A tryptophan, next in sequence to a cysteine, lay at the heart of the site where a nanobody was modelled against rubredoxin from Sutterella. Every structure and outcome here reflects a computed view of that interface, not a laboratory measurement.

Target: MNDNEVSDDVLPTSLSGSDVSDGLDRLMRARITPEMHMQCKVCWFVYDPEEGLPEFGIEPGTPFNDLPEDWTCPECGHPKASFIPAEGF

Starting nanobody, numbered sequentially: DVQLVESGGGLVQAGGSLGLSCAASGTLSYDNNSGWYRQAPGKQREMVATSDHDDEINYADSAKGRFTISRDNAKNTVYLQMNSLKPEDTAVYYCNYKERISYYRIESYWGQGTQVTVSS

Predicted starting complex, target first:
Amino acid sequence: MNDNEVSDDVLPTSLSGSDVSDGLDRLMRARITPEMHMQCKVCWFVYDPEEGLPEFGIEPGTPFNDLPEDWTCPECGHPKASFIPAEGF
Amino acid sequence: DVQLVESGGGLVQAGGSLGLSCAASGTLSYDNNSGWYRQAPGKQREMVATSDHDDEINYADSAKGRFTISRDNAKNTVYLQMNSLKPEDTAVYYCNYKERISYYRIESYWGQGTQVTVSS
């Protein structure tokens, strides 16, 4: 047995598509500023923190990161993780 | 400004098929997203299918395997082919078109809706 501290089960397979996606989501959230517009990547609804969504009980000035973790896109129903920074082009 | 012209709605028997189309007029941004949504009486509007300029397509679970969204970019038209229709597909169907007009701005346009009625 070649035990070199870095086994296949520890490194390459631990970066499965699901695990990598979760890690990228956390990095994306860490970069989200309170003023940042966030776009649903599925339907392109844009969450504007300055406007909030008062009709859904989200006050103006609410940063995207302060939205509940079970919040979903009001247009298409996809989860919060489907949102990316609305950086044009 | 973009104007949307929907067509293809109507009455169809259960198990039948119906094709919807939505033509966008005016100047269109290359960076766009189009989709179909529906609203049945007493229910919230729900997404049916979306397609963007990079051909990323998404379907609601209720549509998967029965409905197909497609685009003809030369005509600025998005289609929804609906097969194996059920009475619960009865709704007003709306097309939606979004385009990126600047770095942070996406404009959204909605059609007036077309009625689809599926009789049993």

## Round 1

The first swaps were T50->Y, N58->Q, Y103->H and Y104->S. In the binder's CDR2, T50 hydrogen-bonded to the backbone of target V42, which N58 also touched. The CDR3 tyrosines covered target A86 through G88.

In silico, affinity fell far below that of the start. No reliable pose emerged, though tyrosine may have been too bulky at position 50.

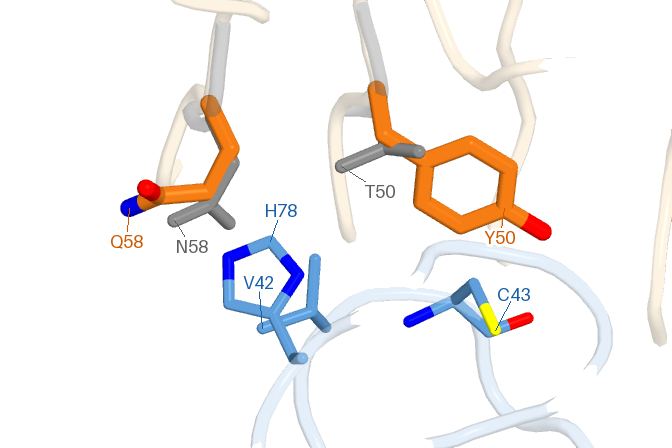
T50->Y and N58->Q on the earlier pose near target V42 and C43, with old side chains gray, new ones orange and target residues blue. Only one of the repeated predictions is pictured each time, with dashes for its possible hydrogen bonds; only those that persist from model to model count as bonds in the text.

## Round 2

T50->S, S102->L and I106->R came next. I106 rested against target Q39, W44 and V46, while S102 grazed G88.

With these swaps, predicted binding declined, and the pose was uncertain. A charged arginine may have suited the largely hydrophobic patch poorly.

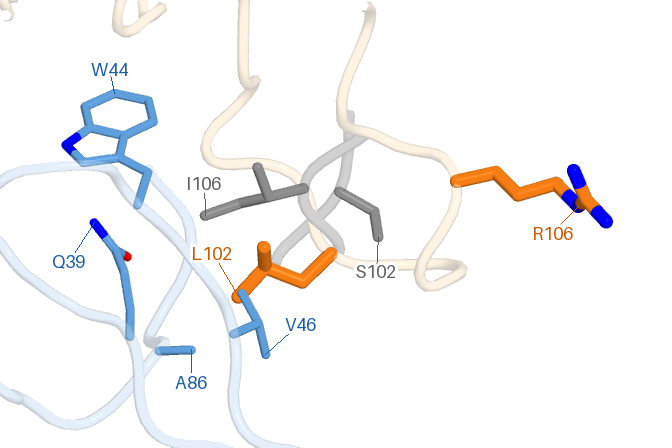
I106->R and S102->L on the earlier pose near target Q39, W44 and V46.

## Round 3

N32->K and S102->H changed marginal contacts, while Y103->W replaced a residue lying against target E87 and G88.

If tested, this variant would be expected to trail the start by far. Without a dependable pose, the cause remained unclear.

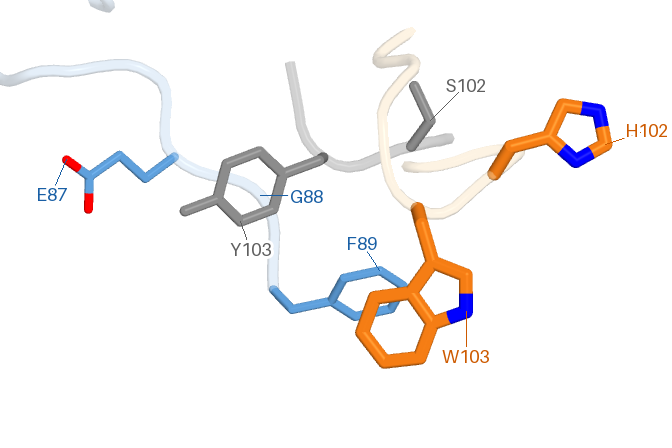
Y103->W and S102->H on the earlier pose near target E87, G88 and F89.

## Round 4

N96->S, K98->S, Y103->F and Y104->I all fell in CDR3. K98 packed against target C43 and W44, hydrogen-bonded to the C43 backbone and formed a salt bridge with E75.

Predicted affinity was greatly reduced, with no settled pose. Serine, short and uncharged, probably could not replace the lysine's interactions.

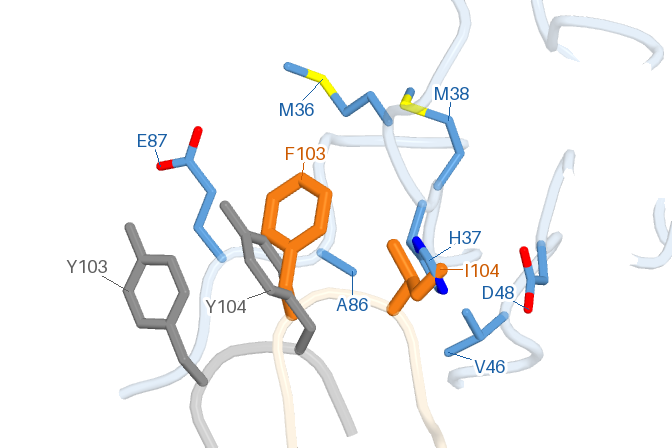
Y103->F and Y104->I on the earlier pose near target H37, A86 and E87.

## Round 5

N33->L accompanied Y103->S and Y104->I. In CDR1, N33 hydrogen-bonded to the backbone of target V42 and touched W44.

Computed affinity improved, and all three swaps were carried forward. L33 packed against target C43 and W44, S103 touched E87, and I104 reached H37 as well as A86. Binder framework residue Y37 gained a hydrogen bond to target E75, although binder D31 and R100 lost some packing. Leucine's hydrophobic fit may have outweighed the lost V42 bond, but no swap was isolated.

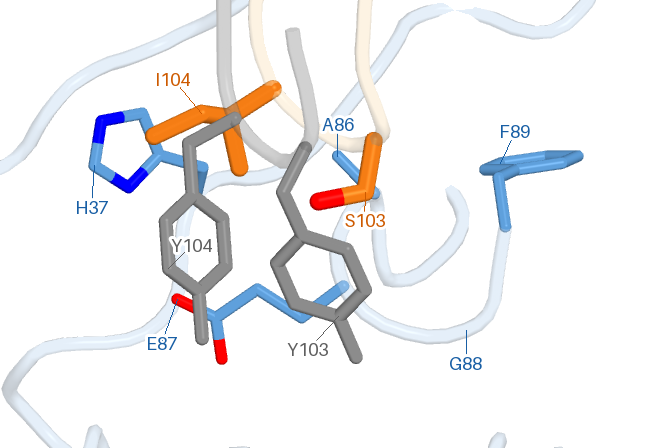
Y104->I and Y103->S near target H37, A86 and E87.

## Round 6

L33->Y, K98->H and I106->H replaced three residues touching target W44, and N58->I replaced one touching V42.

When these entered the best design so far, modelled binding declined sharply and the pose became unreliable. Three new rings may have crowded the tryptophan, and histidine lacks lysine's reach and dependable charge.

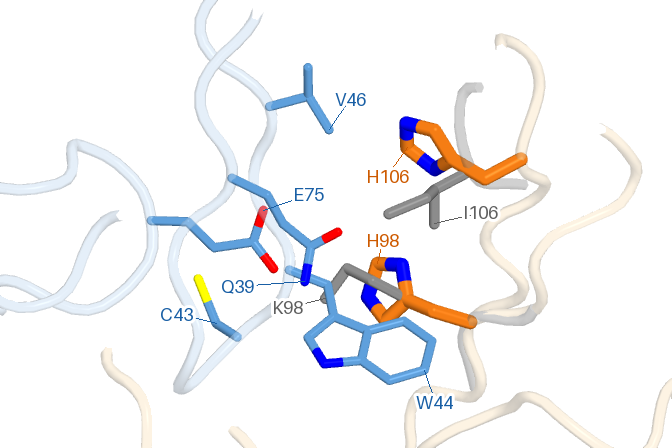
K98->H and I106->H on the earlier pose near target C43, W44 and E75.

## Round 7

S34->N and N58->H joined the reversions S103->Y and I104->Y. S34 had no lasting contact, while the others touched target V42, E87, H37 and A86.

The variant was predicted to come out about level and was not kept. H58 still met target V42, Y103 met E87 and G88, and Y104 met H37. That both tyrosines could return hinted that L33 had driven the earlier gain.

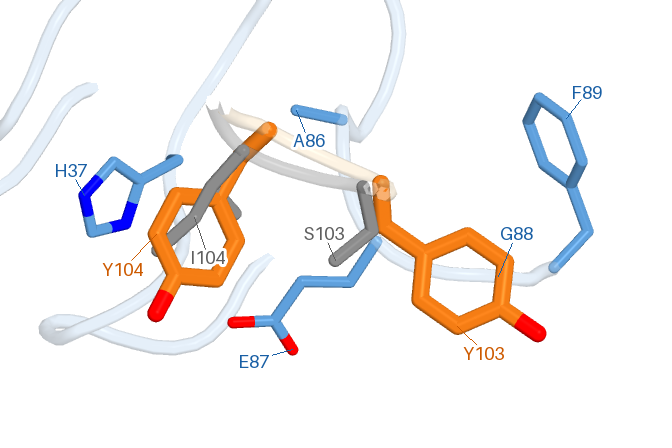
I104->Y and S103->Y near target H37, E87 and G88.

## Round 8

L33->F, beside target C43 and W44, was combined with N58->K beside V42 and S103->I beside E87.

Modelled affinity was reduced. F33 kept both partners and K58 hydrogen-bonded to the backbone of target K41, but binder Y37 lost its bond to E75 and binder K98 its packing against C43. The larger ring may have displaced its neighbors.

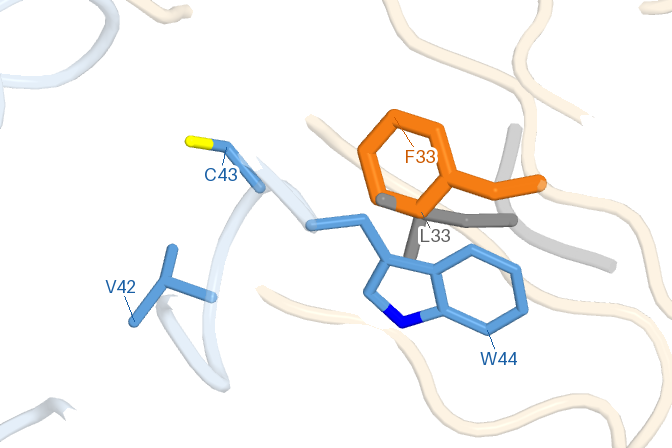
L33->F near target V42, C43 and W44.

## Round 9

L33->I, H53->I and I106->F changed residues lying against target W44, while T50->I removed a hydroxyl near V42.

In silico, affinity declined steeply. I33 kept its contacts, but I50 packed without hydrogen bonding, I53 disengaged, and F106 lost target V46. Binder R100 also lost its bond to target Q39. These losses probably added up.

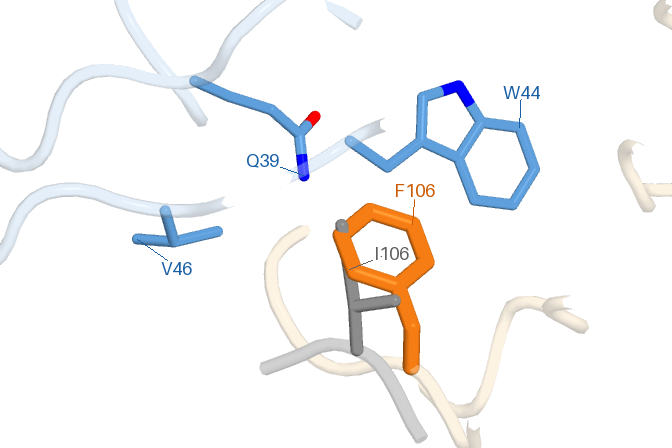
I106->F near target Q39, W44 and V46.

## Round 10

D31->G, N32->P and N96->Q altered glancing contacts, and K98->P replaced the salt-bridge partner of target E75.

With these introduced, predicted binding dropped greatly, leaving no trustworthy pose. Proline removed the lysine's charge and may have distorted both loops.

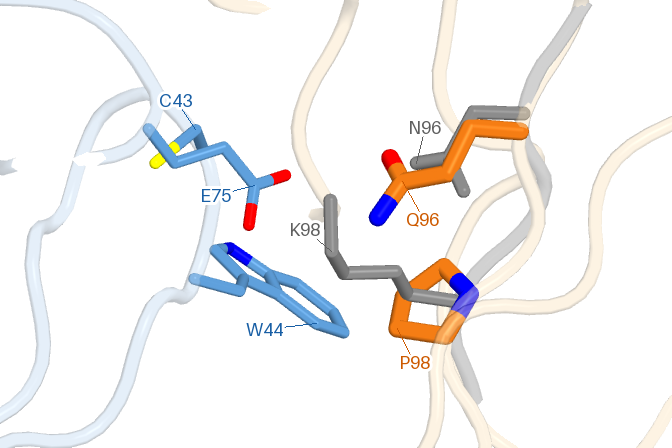
K98->P and N96->Q on the earlier pose near target C43, W44 and E75.

## Round 11

D31->Q, L33->G and S103->D followed. D31 brushed target W44, L33 packed against it, and S103 touched E87.

This variant was expected to finish far behind and could not be placed confidently. Glycine presumably left a gap beside the tryptophan, and aspartate may have repelled target E87.

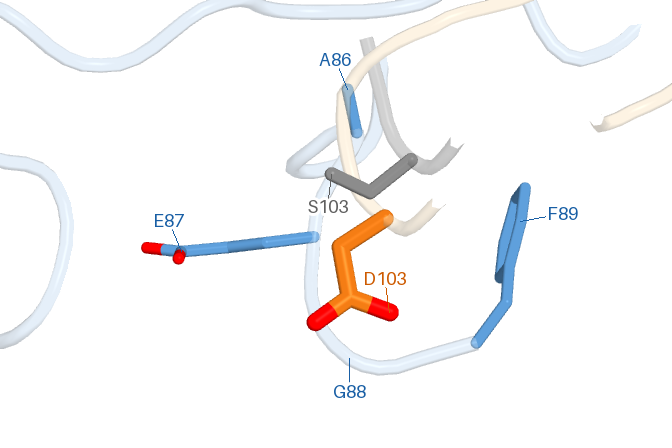
S103->D near target A86, E87 and G88.

## Round 12

L33->V and I106->L changed residues that linked target W44 to C43 and V46, respectively. S103->A and I104->M changed contacts with target E87, H37 and A86.

Computed affinity was lower. V33 and L106 held only target W44, A103 made faint contact, and M104 shifted to G88 and F89. Binder Y37 left target E75, while binder D31 regained W44 but approached the like-charged E87. Thinner central packing probably contributed.

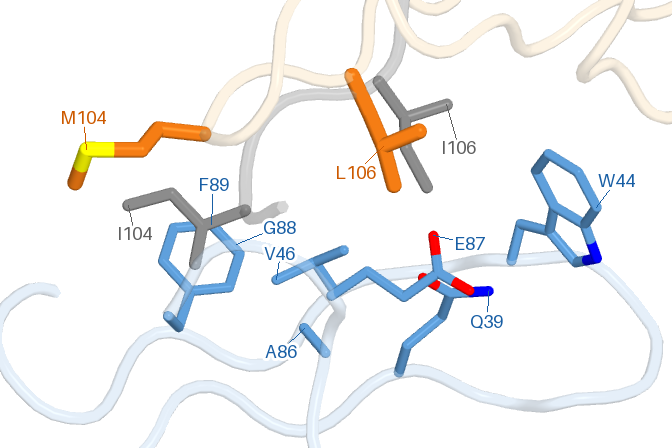
I106->L and I104->M near target W44, V46, G88 and F89.

## Round 13

N32->I, T50->I and S103->I replaced polar residues that respectively skimmed target W44, bonded to V42 and touched E87.

In silico, affinity declined. I50 packed against target C43 and I103 against A86 and E87, but the hydrogen bonds from binder positions 50 and 37 disappeared. Extra packing apparently did not compensate.

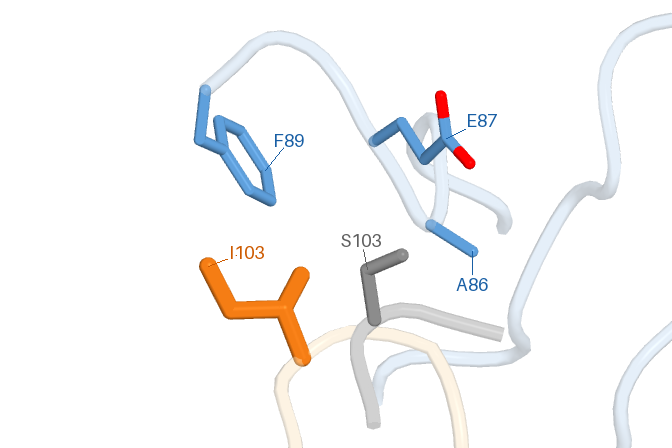
S103->I near target A86, E87 and F89.

## Round 14

L33->V and K98->I altered two partners of target C43 and W44, while I104->T altered one of H37 and A86.

Once these were introduced, modelled binding fell sharply, with no convincing pose. Isoleucine could offer packing but no salt bridge, again suggesting that lysine's charged tip mattered.

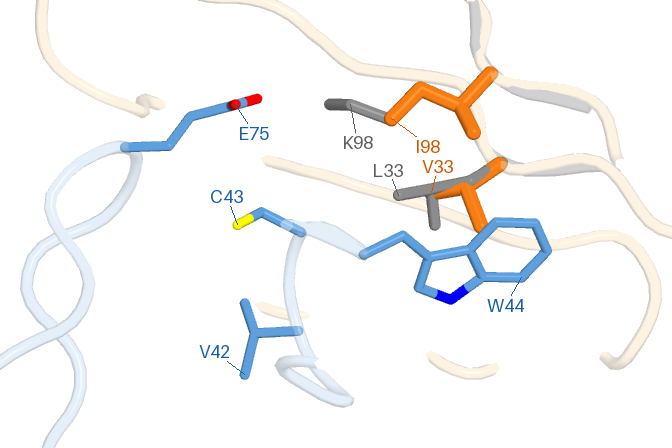
K98->I and L33->V on the earlier pose near target C43, W44 and E75.

## Round 15

L33->M and S103->I revisited the contacts with target W44 and E87, and N96->Q lengthened a residue that barely reached E75.

The variant was predicted to fall behind. M33 added target V42, I103 added A86, and Q96 hydrogen-bonded to E75, but binder Y37 lost its own bond there. Glutamine may simply have displaced a more useful partner.

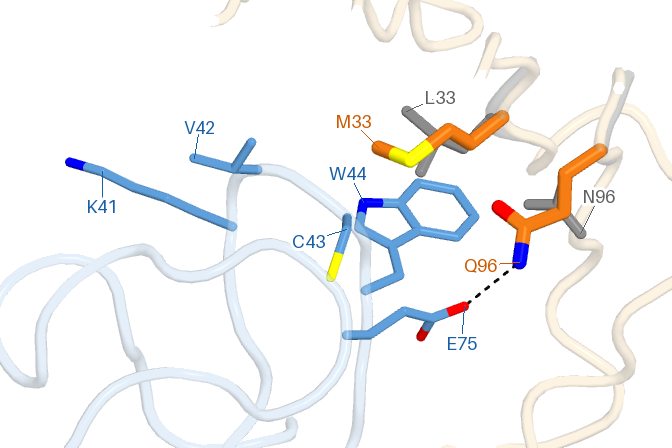
L33->M and N96->Q near target V42, W44 and E75.

## Round 16

D54->Y and I101->V changed residues without steady contacts. N58->H and I104->Y changed those touching target V42, H37 and A86.

Predicted affinity was essentially unchanged, and the swaps were dropped. H58 kept target V42, Y104 kept H37, and the other two stayed uninvolved, consistent with a little-altered interface.

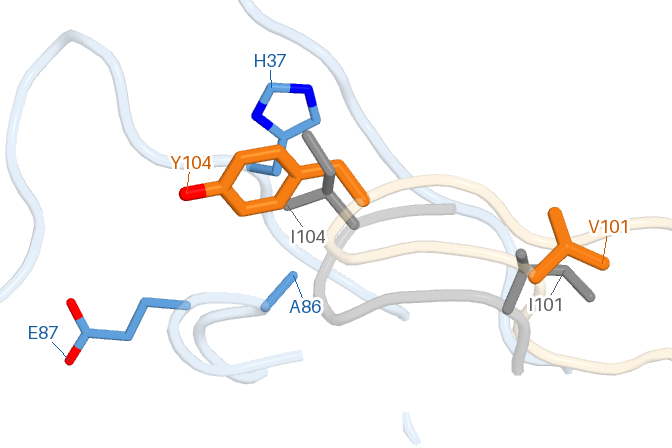
I104->Y and I101->V near target H37, A86 and E87.

## Round 17

S34->M, D54->Y, N58->Y and E99->R came together. Of the old residues, only N58 steadily touched the target, at V42.

In silico, affinity improved over the best design so far, and all four were kept. Y58 spanned target K41 and V42, plausibly because its broad ring covered more of their aliphatic surface. The others made no steady contact, though removing two acids and adding arginine may have suited this acidic target. Their contributions were not separated.

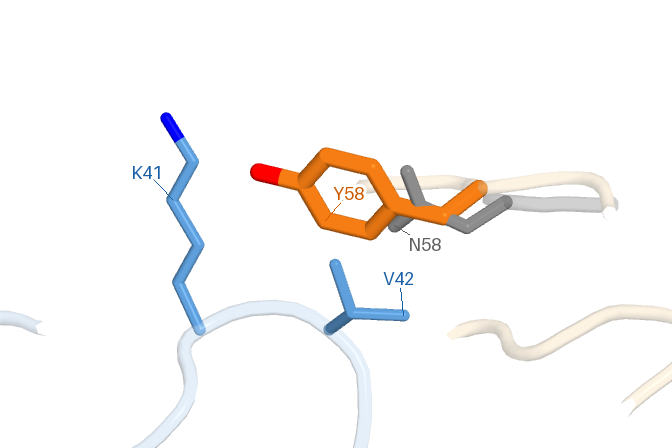
N58->Y near target K41 and V42.

## What the predictions favored

The best design combined N33->L, S34->M, D54->Y, N58->Y, E99->R, Y103->S and Y104->I. It was predicted to bind far better than the start, with moderate confidence in its interface.

Final nanobody: DVQLVESGGGLVQAGGSLGLSCAASGTLSYDNLMGWYRQAPGKQREMVATSDHYDEIYYADSAKGRFTISRDNAKNTVYLQMNSLKPEDTAVYYCNYKRRISSIRIESYWGQGTQVTVSS

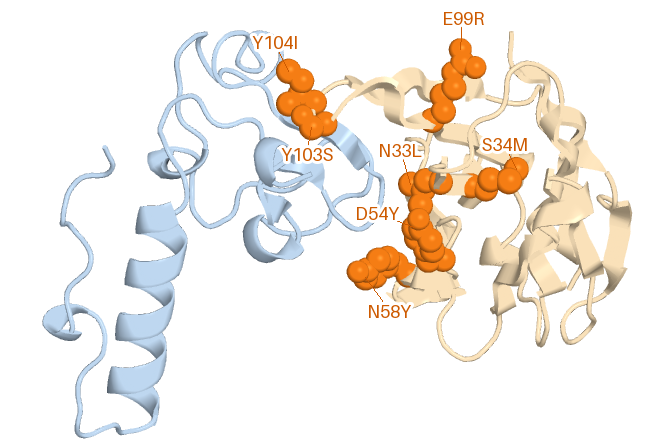
The final complex, with the target pale blue, the binder pale orange and side chains changed from the start as orange spheres.

The predictions favored aliphatic packing around target W44, supplied by binder L33 and I106, with K98 bridging target C43, W44 and E75. Around this core, they favored hydrogen bonds from binder T50, Y37 and R100 to the target's V42 backbone, E75 and Q39, respectively. At the rim, binder M47 covered target C76, Y58 covered K41 and V42, and I104 met H37. Binder positions 58, 103 and 104 tolerated some variety.

The changes to avoid were replacing K98 or T50, reshaping L33 or I106, and disturbing the Y37 bond, even in exchange for new contacts. Because swaps always came in groups, each of these preferences remained an inference.